User: Which surface of the target does this binder cover? The target is a carotenoid oxygenase from Candidatus Moranbacteria, possibly just one domain, and the binder is a 75-residue minibinder.

Target: MDTQKKTIIFDLDGTLVNIEPIFFTIVNVLAEEFHFSPIRSEEIPAIKKLHLKNLIWKRLGWRIFFLPQILKRGREEYTKVAPIVPLFTGMKDILIKLHTQNCRIGIVSSSKEETIKIIIDKNNLPIDFFYHGKLFNKAQSLKEALKKEKLLLSETIYIGDEVRDIEACRKIGLDIISVSWGLNSKEALISTGQENIMDTPAELLTKLRID

Starting binder: MDDDETEEIIIDLIIELLELAEDRDDDDGPESEETNRRIDYLLPKLARLLSRRGEGMKKFFRRFIRDLLEMRRRQ

Computed backbone of the complex, before any changes:
Amino acid sequence: MDTQKKTIIFDLDGTLVNIEPIFFTIVNVLAEEFHFSPIRSEEIPAIKKLHLKNLIWKRLGWRIFFLPQILKRGREEYTKVAPIVPLFTGMKDILIKLHTQNCRIGIVSSSKEETIKIIIDKNNLPIDFFYHGKLFNKAQSLKEALKKEKLLLSETIYIGDEVRDIEACRKIGLDIISVSWGLNSKEALISTGQENIMDTPAELLTKLRID
Amino acid sequence: MDDDETEEIIIDLIIELLELAEDRDDDDGPESEETNRRIDYLLPKLARLLSRRGEGMKKFFRRFIRDLLEMRRRQ
């Protein structure tokens, strides 16, 4: 039987927050502003199979040199809509149940701390700590969060929706559960050899051994 | 080395440089110095690879360096 974890760290976008329609809307605003090809809905299944690096290169090509400006603008646009971004159904209930069982709950997200705080406050989420993490080096961000919060790897688990989450956790020896309802497809998650993939919040509750 | 392998190396260098710029070590300690040494090591490599792609790439590279340094200063 698995030992119940004392701390659960969540990714925000694509794990707690149903970001996908807003993500593509923002990308398409940026596509017009920076003159790269907009994403069409028929492309989305293929895009969800890609590692973030490959998506960026495929979309931007030589415009990758504008990526710092594109990211800044994307974060500004997300902050504007953060008050209305929906959670995935069932995820607030999971957080409440973890809280009532005295689990510590954290968020590590590439979104700005301002954006994370807006989402926490708007939804009255029982979050004990949150950090802005590095977009391209999530392993370092998770290491820093573990150090700052004095967390033991054996007592901590990460919940994320992308291939890069799996890679980051493997680098630092942190347990991870992957969710298939986020930005990367289940097929992409399986291709990493990941076995702990949950298809629904109900499955996640069972896996975390909470009722 | 063929063009596909060169492009993959370019992508990896750009992403690593962005990763290093996101690493906001504001104190002047050893970690900040190590990050700056890594950036100084990688930029000439990227410049050399881009020199094969024409004069337009030099303009974009200079802008990228400026934005990279701006990212590192923000905190």
């Amino acid at each position: 039987m698995d030992t119940q974890k004392k701390t659960i760290i969540f990714d925000l976008d694509g794990t707690l927050v149903n970001i996908e329609p807003i993500f593509f809307t923002i990308v398409n605003v940026l596509a017009e502003e920076f003159h790269f090809s907009p994403i069409r809905s028929e492309e989305i299944p293929a895009i969800k199979k890609l590692h973030l690096k490959n998506l960026i290169w495929k979309r931007l090509g030589w415009r990758i040199f504008f990526l710092p400006q594109i990211l800044k603008r994307g974060r500004e646009e997300y902050t504007k809509v953060a008050p209305i971004v929906p959670l995935f159904t069932g995820m607030k209930d999971i957080l409440i149940k973890l809280h009532t069982q005295n689990c510590r709950i954290g968020i590590v997200s590439s979104s700005k701390e301002e954006t994370i705080k807006i989402i926490i406050d708007k939804n009255n989420l029982p979050i004990d700590f949150f950090y802005h993490g590095k977009l391209f080096n999530k392993a370092q961000s998770l290491k820093e969060a573990l150090k700052k919060e004095k967390l033991l790897l054996s007592e901590t688990i990460y919940i994320g929706d992308e291939v890069r989450d799996i890679e980051a956790c493997r680098k630092i020896g942190l347990d991870i559960i992957s969710v298939s309802w986020g930005l990367n497809s289940k097929e992409a998650l399986i291709s990493t050899g990941q076995e702990n993939i949950m298809d629904t919040p109900a499955e996640l509750l069972t896996k975390l051994r909470i009722d | 080395m063929d063009d596909d392998e060169t492009e993959e190396i370019i992508i990896d260098l750009i992403i690593e440089l962005l990763e290093l710029a996101e690493d906001r070590d504001d104190d002047d300690g050893p970690e900040s110095e190590e990050t700056n040494r890594r950036i100084d090591y990688l930029l000439p490599k990227l410049a050399r690879l881009l020199s094969r792609r024409g004069e337009g790439m030099k303009k974009f590279f200079r802008r990228f360096i400026r934005d990279l340094l701006e990212m590192r200063r923000r905190q």

Model: It covers a largely hydrophobic helical patch on the target, from Lys53 to about Gln69, and the neighboring loop from Lys134 to Asn137, mainly using its first and third helices. All structures and binding changes here are computed, not measured.

User: The first round is p.Glu7Asp, where the binder's first-helix glutamate rests on target Trp57. Is it an improvement or a regression?

Model: Neither; it is predicted to perform on par, so the starting design remains the parent. Aspartate still reaches Trp57, suggesting the extra length is unnecessary.

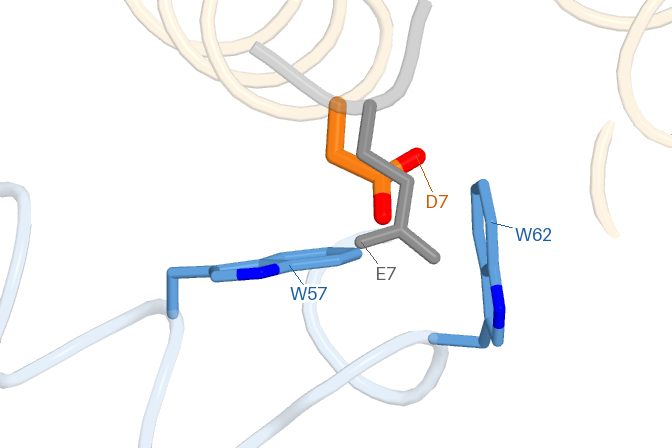
p.Glu7Asp beside target Trp57 and Trp62, with the old side chain gray, the new one orange and target residues blue. Throughout, dashed lines are the polar contacts of just the one model drawn; some don't hold up in repeat predictions, and the text doesn't count them.

User: Arg74, in the binder's third helix, has no stable target contact. Can I order p.Arg74Ser without losing binding?

Model: Yes, predicted binding holds steady, though the parent stays. Serine also makes no lasting contact. Binder Asp25 comes near the like-charged target Glu144, at no apparent net cost.

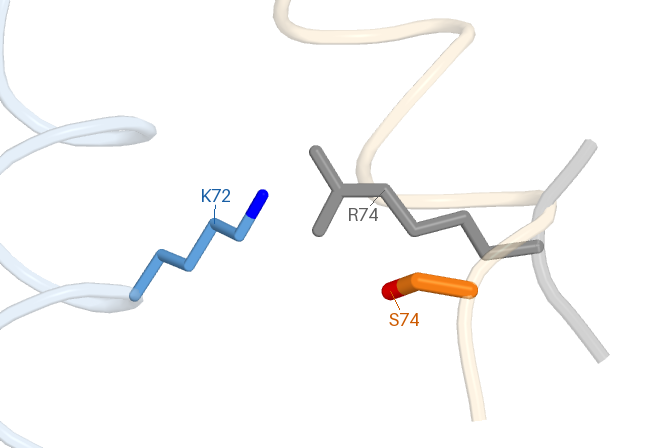
p.Arg74Ser with target Lys72.

User: Give me a call on p.Arg66Asp, where the third-helix arginine only grazes target Gln69: keep, cut or indifferent?

Model: Indifferent; modelled binding is flat, and the parent is unchanged. Aspartate has no steady partner, so this position is probably too peripheral for charge reversal to matter.

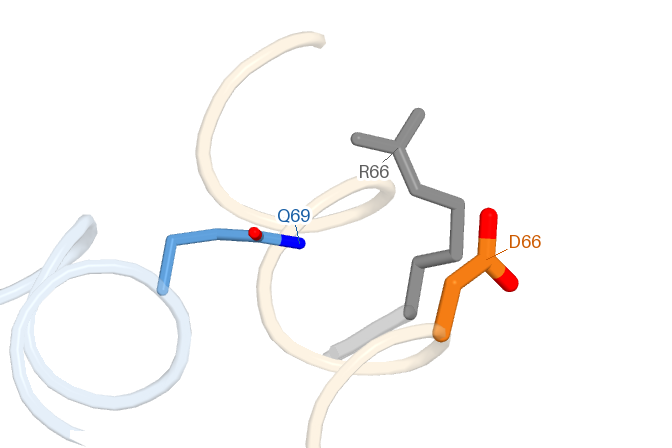
p.Arg66Asp with target Gln69.

User: Is p.Arg53Val/p.Arg63His a step forward or back? Binder Arg53 is in a loop without a steady target contact, and third-helix Arg63 lies against target Phe66.

Model: A predicted regression, so both mutations are dropped. The model cannot place this variant reliably, leaving no contacts to interpret and no way to apportion blame.

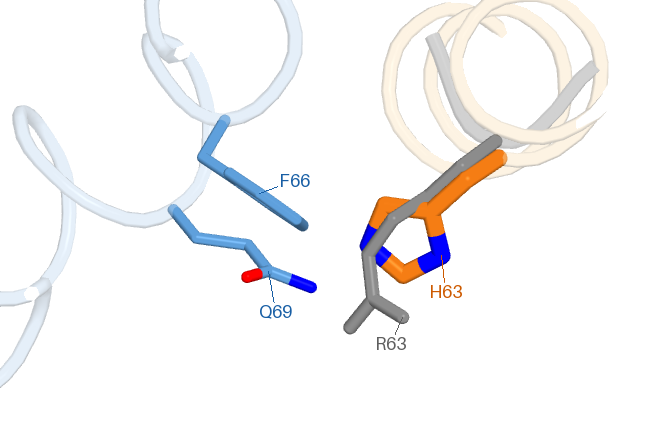
The p.Arg63His mutation with target Phe66 and Gln69.

User: Is p.Phe61Leu safe to order? This third-helix phenylalanine has no consistent contact with the target.

Model: Yes, binding is expected to hold, and the parent carries on. Leucine stays off the target too, and presumably preserves enough hydrophobic bulk.

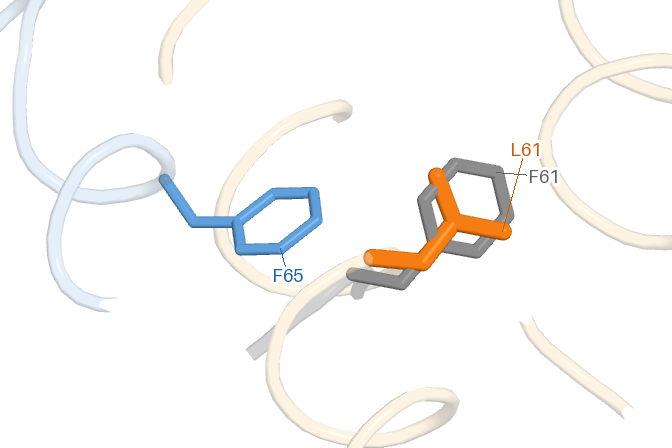
p.Phe61Leu with target Phe65.

User: What's your call on p.Ile14Tyr/p.Glu19Gln/p.Arg63Lys? In the first helix, Ile14 touches target Ile64 and Phe65, and Glu19 touches target Phe136 and Asn137. Binder Arg63 meets target Phe66.

Model: Cut; predicted binding worsens sharply. No trustworthy bound arrangement emerges. Tyrosine may crowd the hydrophobic patch, or losing the charge at 19 may hurt, but none of the three mutations is isolated.

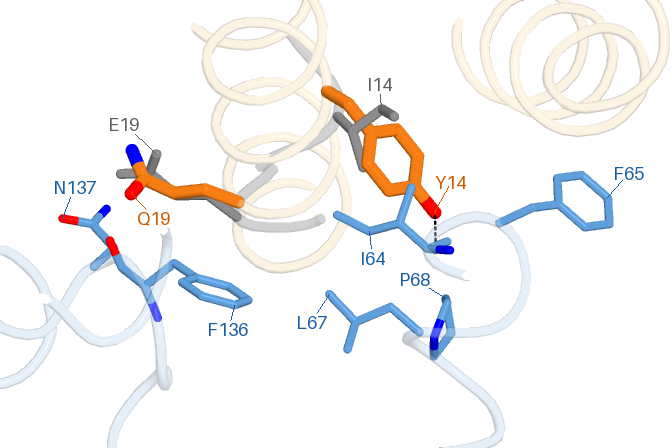
p.Ile14Tyr and p.Glu19Gln with target Ile64, Phe65, Phe136 and Asn137.

User: First-helix Asp12 forms a salt bridge with target Lys53. Does p.Asp12Glu improve on the parent or fall behind?

Model: Neither; the prediction is level, so the parent stands. The salt bridge disappears, as do the contacts of binder Ile15 with target Phe136 and binder Glu19 with target Asn137. The bridge seems dispensable, perhaps because water competes for exposed charges.

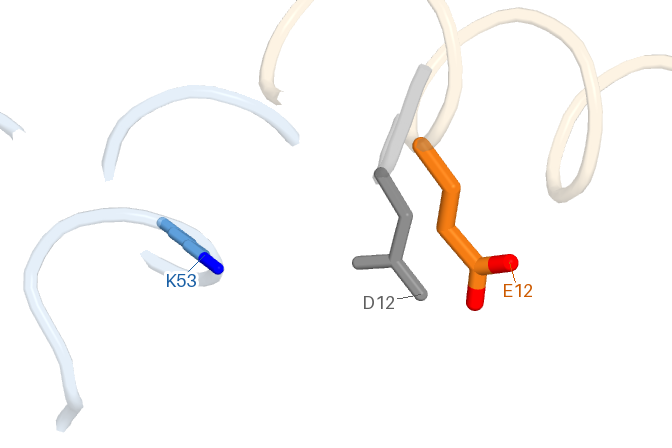
p.Asp12Glu with target Lys53.

User: Back at binder Glu7, against target Trp57, can I order p.Glu7Gln without sacrificing binding?

Model: Yes, computed binding is about the same, and the parent is retained. Glutamine keeps the Trp57 contact. Together with the aspartate result, this suggests neither charge nor exact length is critical here.

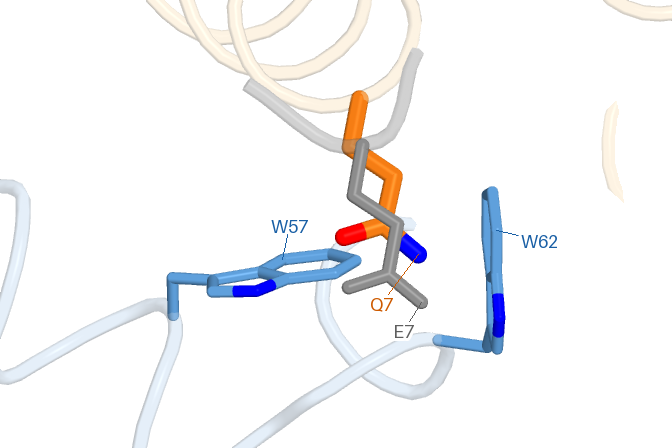
p.Glu7Gln with target Trp57 and Trp62.

User: Keep, cut or indifferent on p.Ile11Ala/p.Ile15Phe? Both are in the first helix, Ile11 against target Trp57 and Ile15 against target Lys53 and Phe136.

Model: Keep; predicted binding improves, making this the new parent. Ala11 still touches Trp57, though binder Glu7 no longer does. Phe15 retains its partners and adds target Ile56 and Ile64. The ring plausibly fills the hydrophobic space between the target's helical patch and loop, while alanine, one turn away, may give it room. Neither mutation is tested alone.

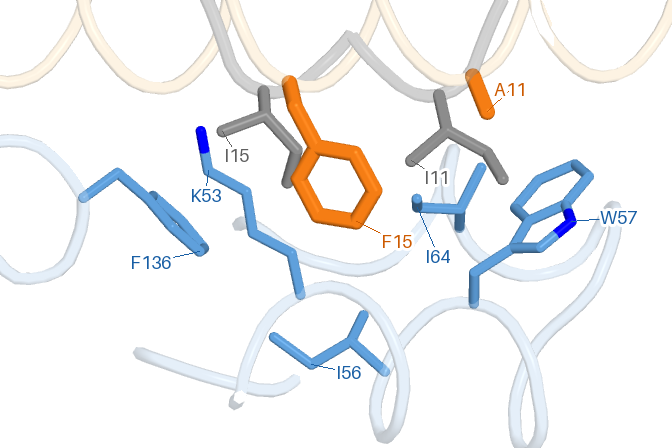
p.Ile11Ala/p.Ile15Phe with target Lys53, Ile56, Trp57, Ile64 and Phe136.

User: Is p.Asp67Gln/p.Glu70Arg a gain or a loss? In the third helix, Asp67 contacts target Pro68 and Gln69, hydrogen-bonding to the latter, while Glu70 brushes target Lys72.

Model: A predicted loss, so the parent stays. Gln67 keeps the packing but not the hydrogen bond, and Arg70 has no stable partner. Binder Glu19 also loses a hydrogen bond to target Asn137. The missing bonds could explain it, as could a more positive surface near Lys72.

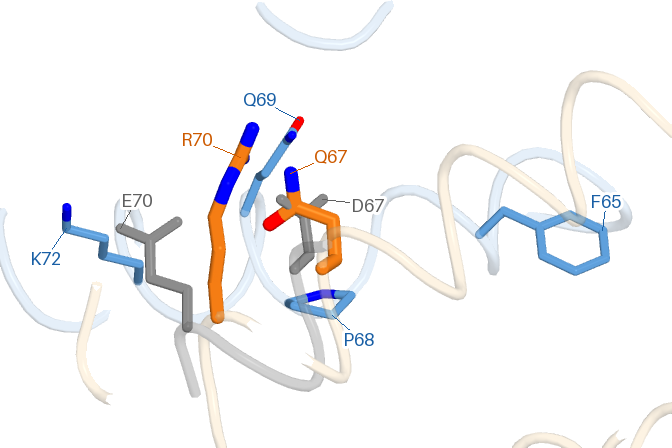
p.Asp67Gln/p.Glu70Arg with target Pro68, Gln69 and Lys72.

User: Third-helix Phe64 sits against target Phe65. Can I order p.Phe64Tyr and count on retaining binding?

Model: No, predicted binding drops steeply, and the mutation is discarded. The model finds no convincing way to dock it. Since only a hydroxyl is added, the likely problem is a polar group forced into tight hydrophobic surroundings.

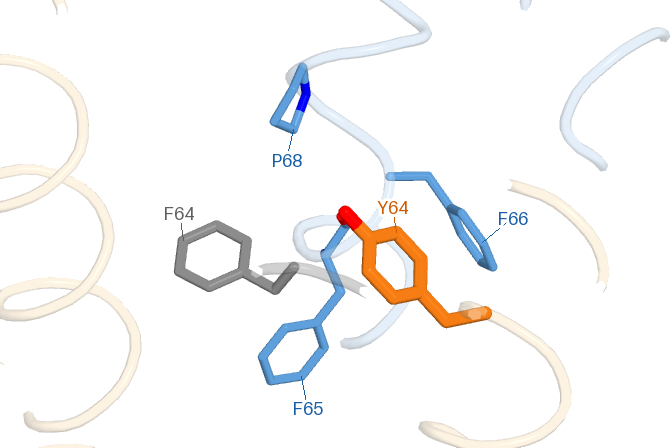
p.Phe64Tyr laid onto the parent's pose, with target Phe65, Phe66 and Pro68.

User: Your call on p.Ile14Val/p.Glu19Asp/p.Arg63His? Binder Ile14 touches target Ile64 and Phe65; binder Glu19 touches target Phe136 and hydrogen-bonds to Asn137; binder Arg63 rests on target Phe66.

Model: Keep; modelled binding improves, and all three enter the parent. Val14 and His63 preserve the old contacts. Asp19 lies against target Lys134 and Phe136 and hydrogen-bonds to the backbone of Leu135, Phe136 and Asn137. A short carboxylate suits a loop's backbone amides, which may explain the gain, though the credit cannot be separated.

Nearby, binder Phe15 gains target Leu67, binder Glu7 regains Trp57, and binder Asp12 bridges to Lys53, while binder Leu18 and Glu22 give up contacts with the target loop. His63 also appears in the fourth round, so that setback may reflect Val53 or the different parent.

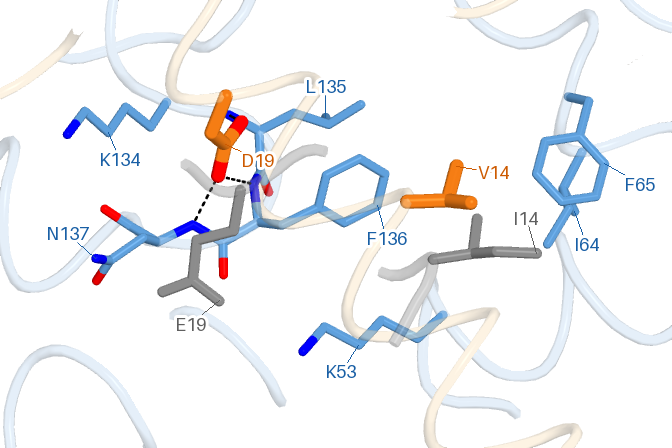
p.Ile14Val and p.Glu19Asp with target Ile64, Phe65 and Lys134 through Asn137.

User: Pro44, in the binder's second helix, makes no steady target contact. Is p.Pro44Arg an improvement or a regression?

Model: A predicted improvement, and the new parent. Arginine has no steady contact either, and binder Asp12 loses its bridge to target Lys53, so the contacts don't explain the gain. Removing a proline may stabilize the helix.

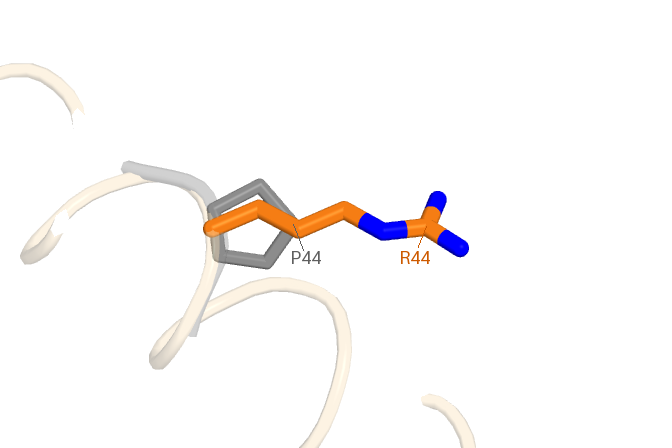
p.Pro44Arg, with no target residue close enough to draw.

User: Could I order p.Leu18Thr/p.Glu33Ala/p.Arg74Ala without giving up binding? Binder Leu18 touches target Leu67, Pro68 and Leu71, second-helix Glu33 has no stable partner, and binder Arg74 sits near the like-charged target Lys72.

Model: Yes, binding is expected to stay level, though the parent is unchanged. Thr18 keeps only Pro68, and neither alanine engages the target. Binder Val14 picks up target Leu67, while binder Asp67 stops packing against Pro68. Relief of charge repulsion might offset the lost packing, so Leu18 is not necessarily expendable.

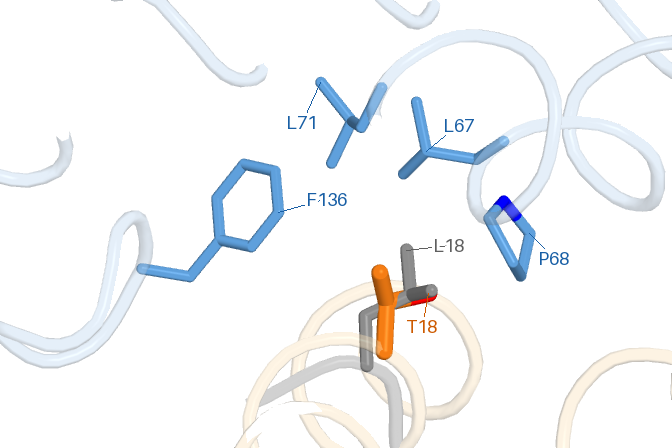
p.Leu18Thr with target Leu67, Pro68, Leu71 and Phe136.

User: Third-helix Met57 contacts target Trp62 and Phe65. Keep, cut or indifferent on p.Met57Val?

Model: Keep; computed binding improves, and this becomes the parent. Val57 touches only Trp62, but binder Leu50 and Phe60 now reach that tryptophan too, and binder Phe61 reaches target Phe65. The compact side chain probably lets its neighbors close around the target's rings.

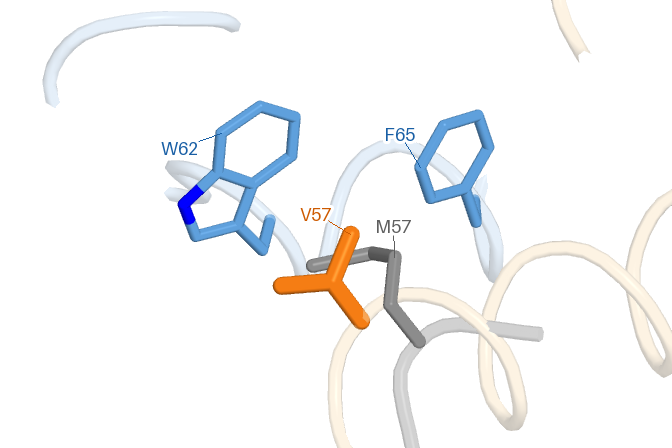
p.Met57Val with target Trp62 and Phe65.

User: Which design comes out best overall?

Model: That latest parent, which carries p.Ile11Ala/p.Ile14Val/p.Ile15Phe/p.Glu19Asp/p.Pro44Arg/p.Met57Val/p.Arg63His. It is predicted to bind far better than the start, with a confidently modelled interface.

Final binder: MDDDETEEIIADLVFELLDLAEDRDDDDGPESEETNRRIDYLLRKLARLLSRRGEGVKKFFRHFIRDLLEMRRRQ

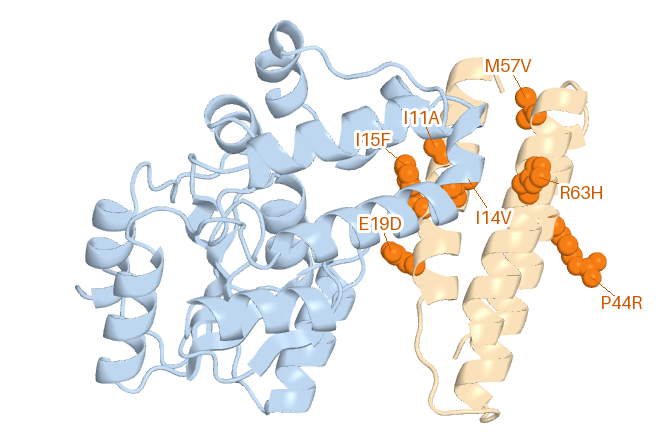
The final complex, with the target pale blue, the binder pale orange and side chains that differ from the start as orange spheres.

User: So what does this target want from a binder?

Model: The predictions favor closely fitted hydrophobic side chains with polar anchors at the edges. Target Trp62, Phe65 and Phe66 are covered by the binder's Leu50, Phe60, Phe61 and Phe64, with compact valine preferred to methionine at 57. Along the first helix, the favored arrangement is an aromatic at 15, reaching target Ile56, Ile64, Leu67 and Phe136, beside small hydrophobic residues at 11 and 14, with Leu18 on target Leu67 and Pro68.

At the edges, the predictions favor binder Asp19 against the backbone of target Leu135 through Asn137, and binder Asp67 bonding to target Gln69. Arginine fares better than proline at binder position 44, while positions 7, 12, 66 and 74 tolerate the substitutions tried.

Above all, avoid tyrosine at binder position 64. Be wary too of a bulky residue at 14, valine at 53, losing the acid at 19 or 67, and arginine at 70, although each is implicated only alongside other mutations.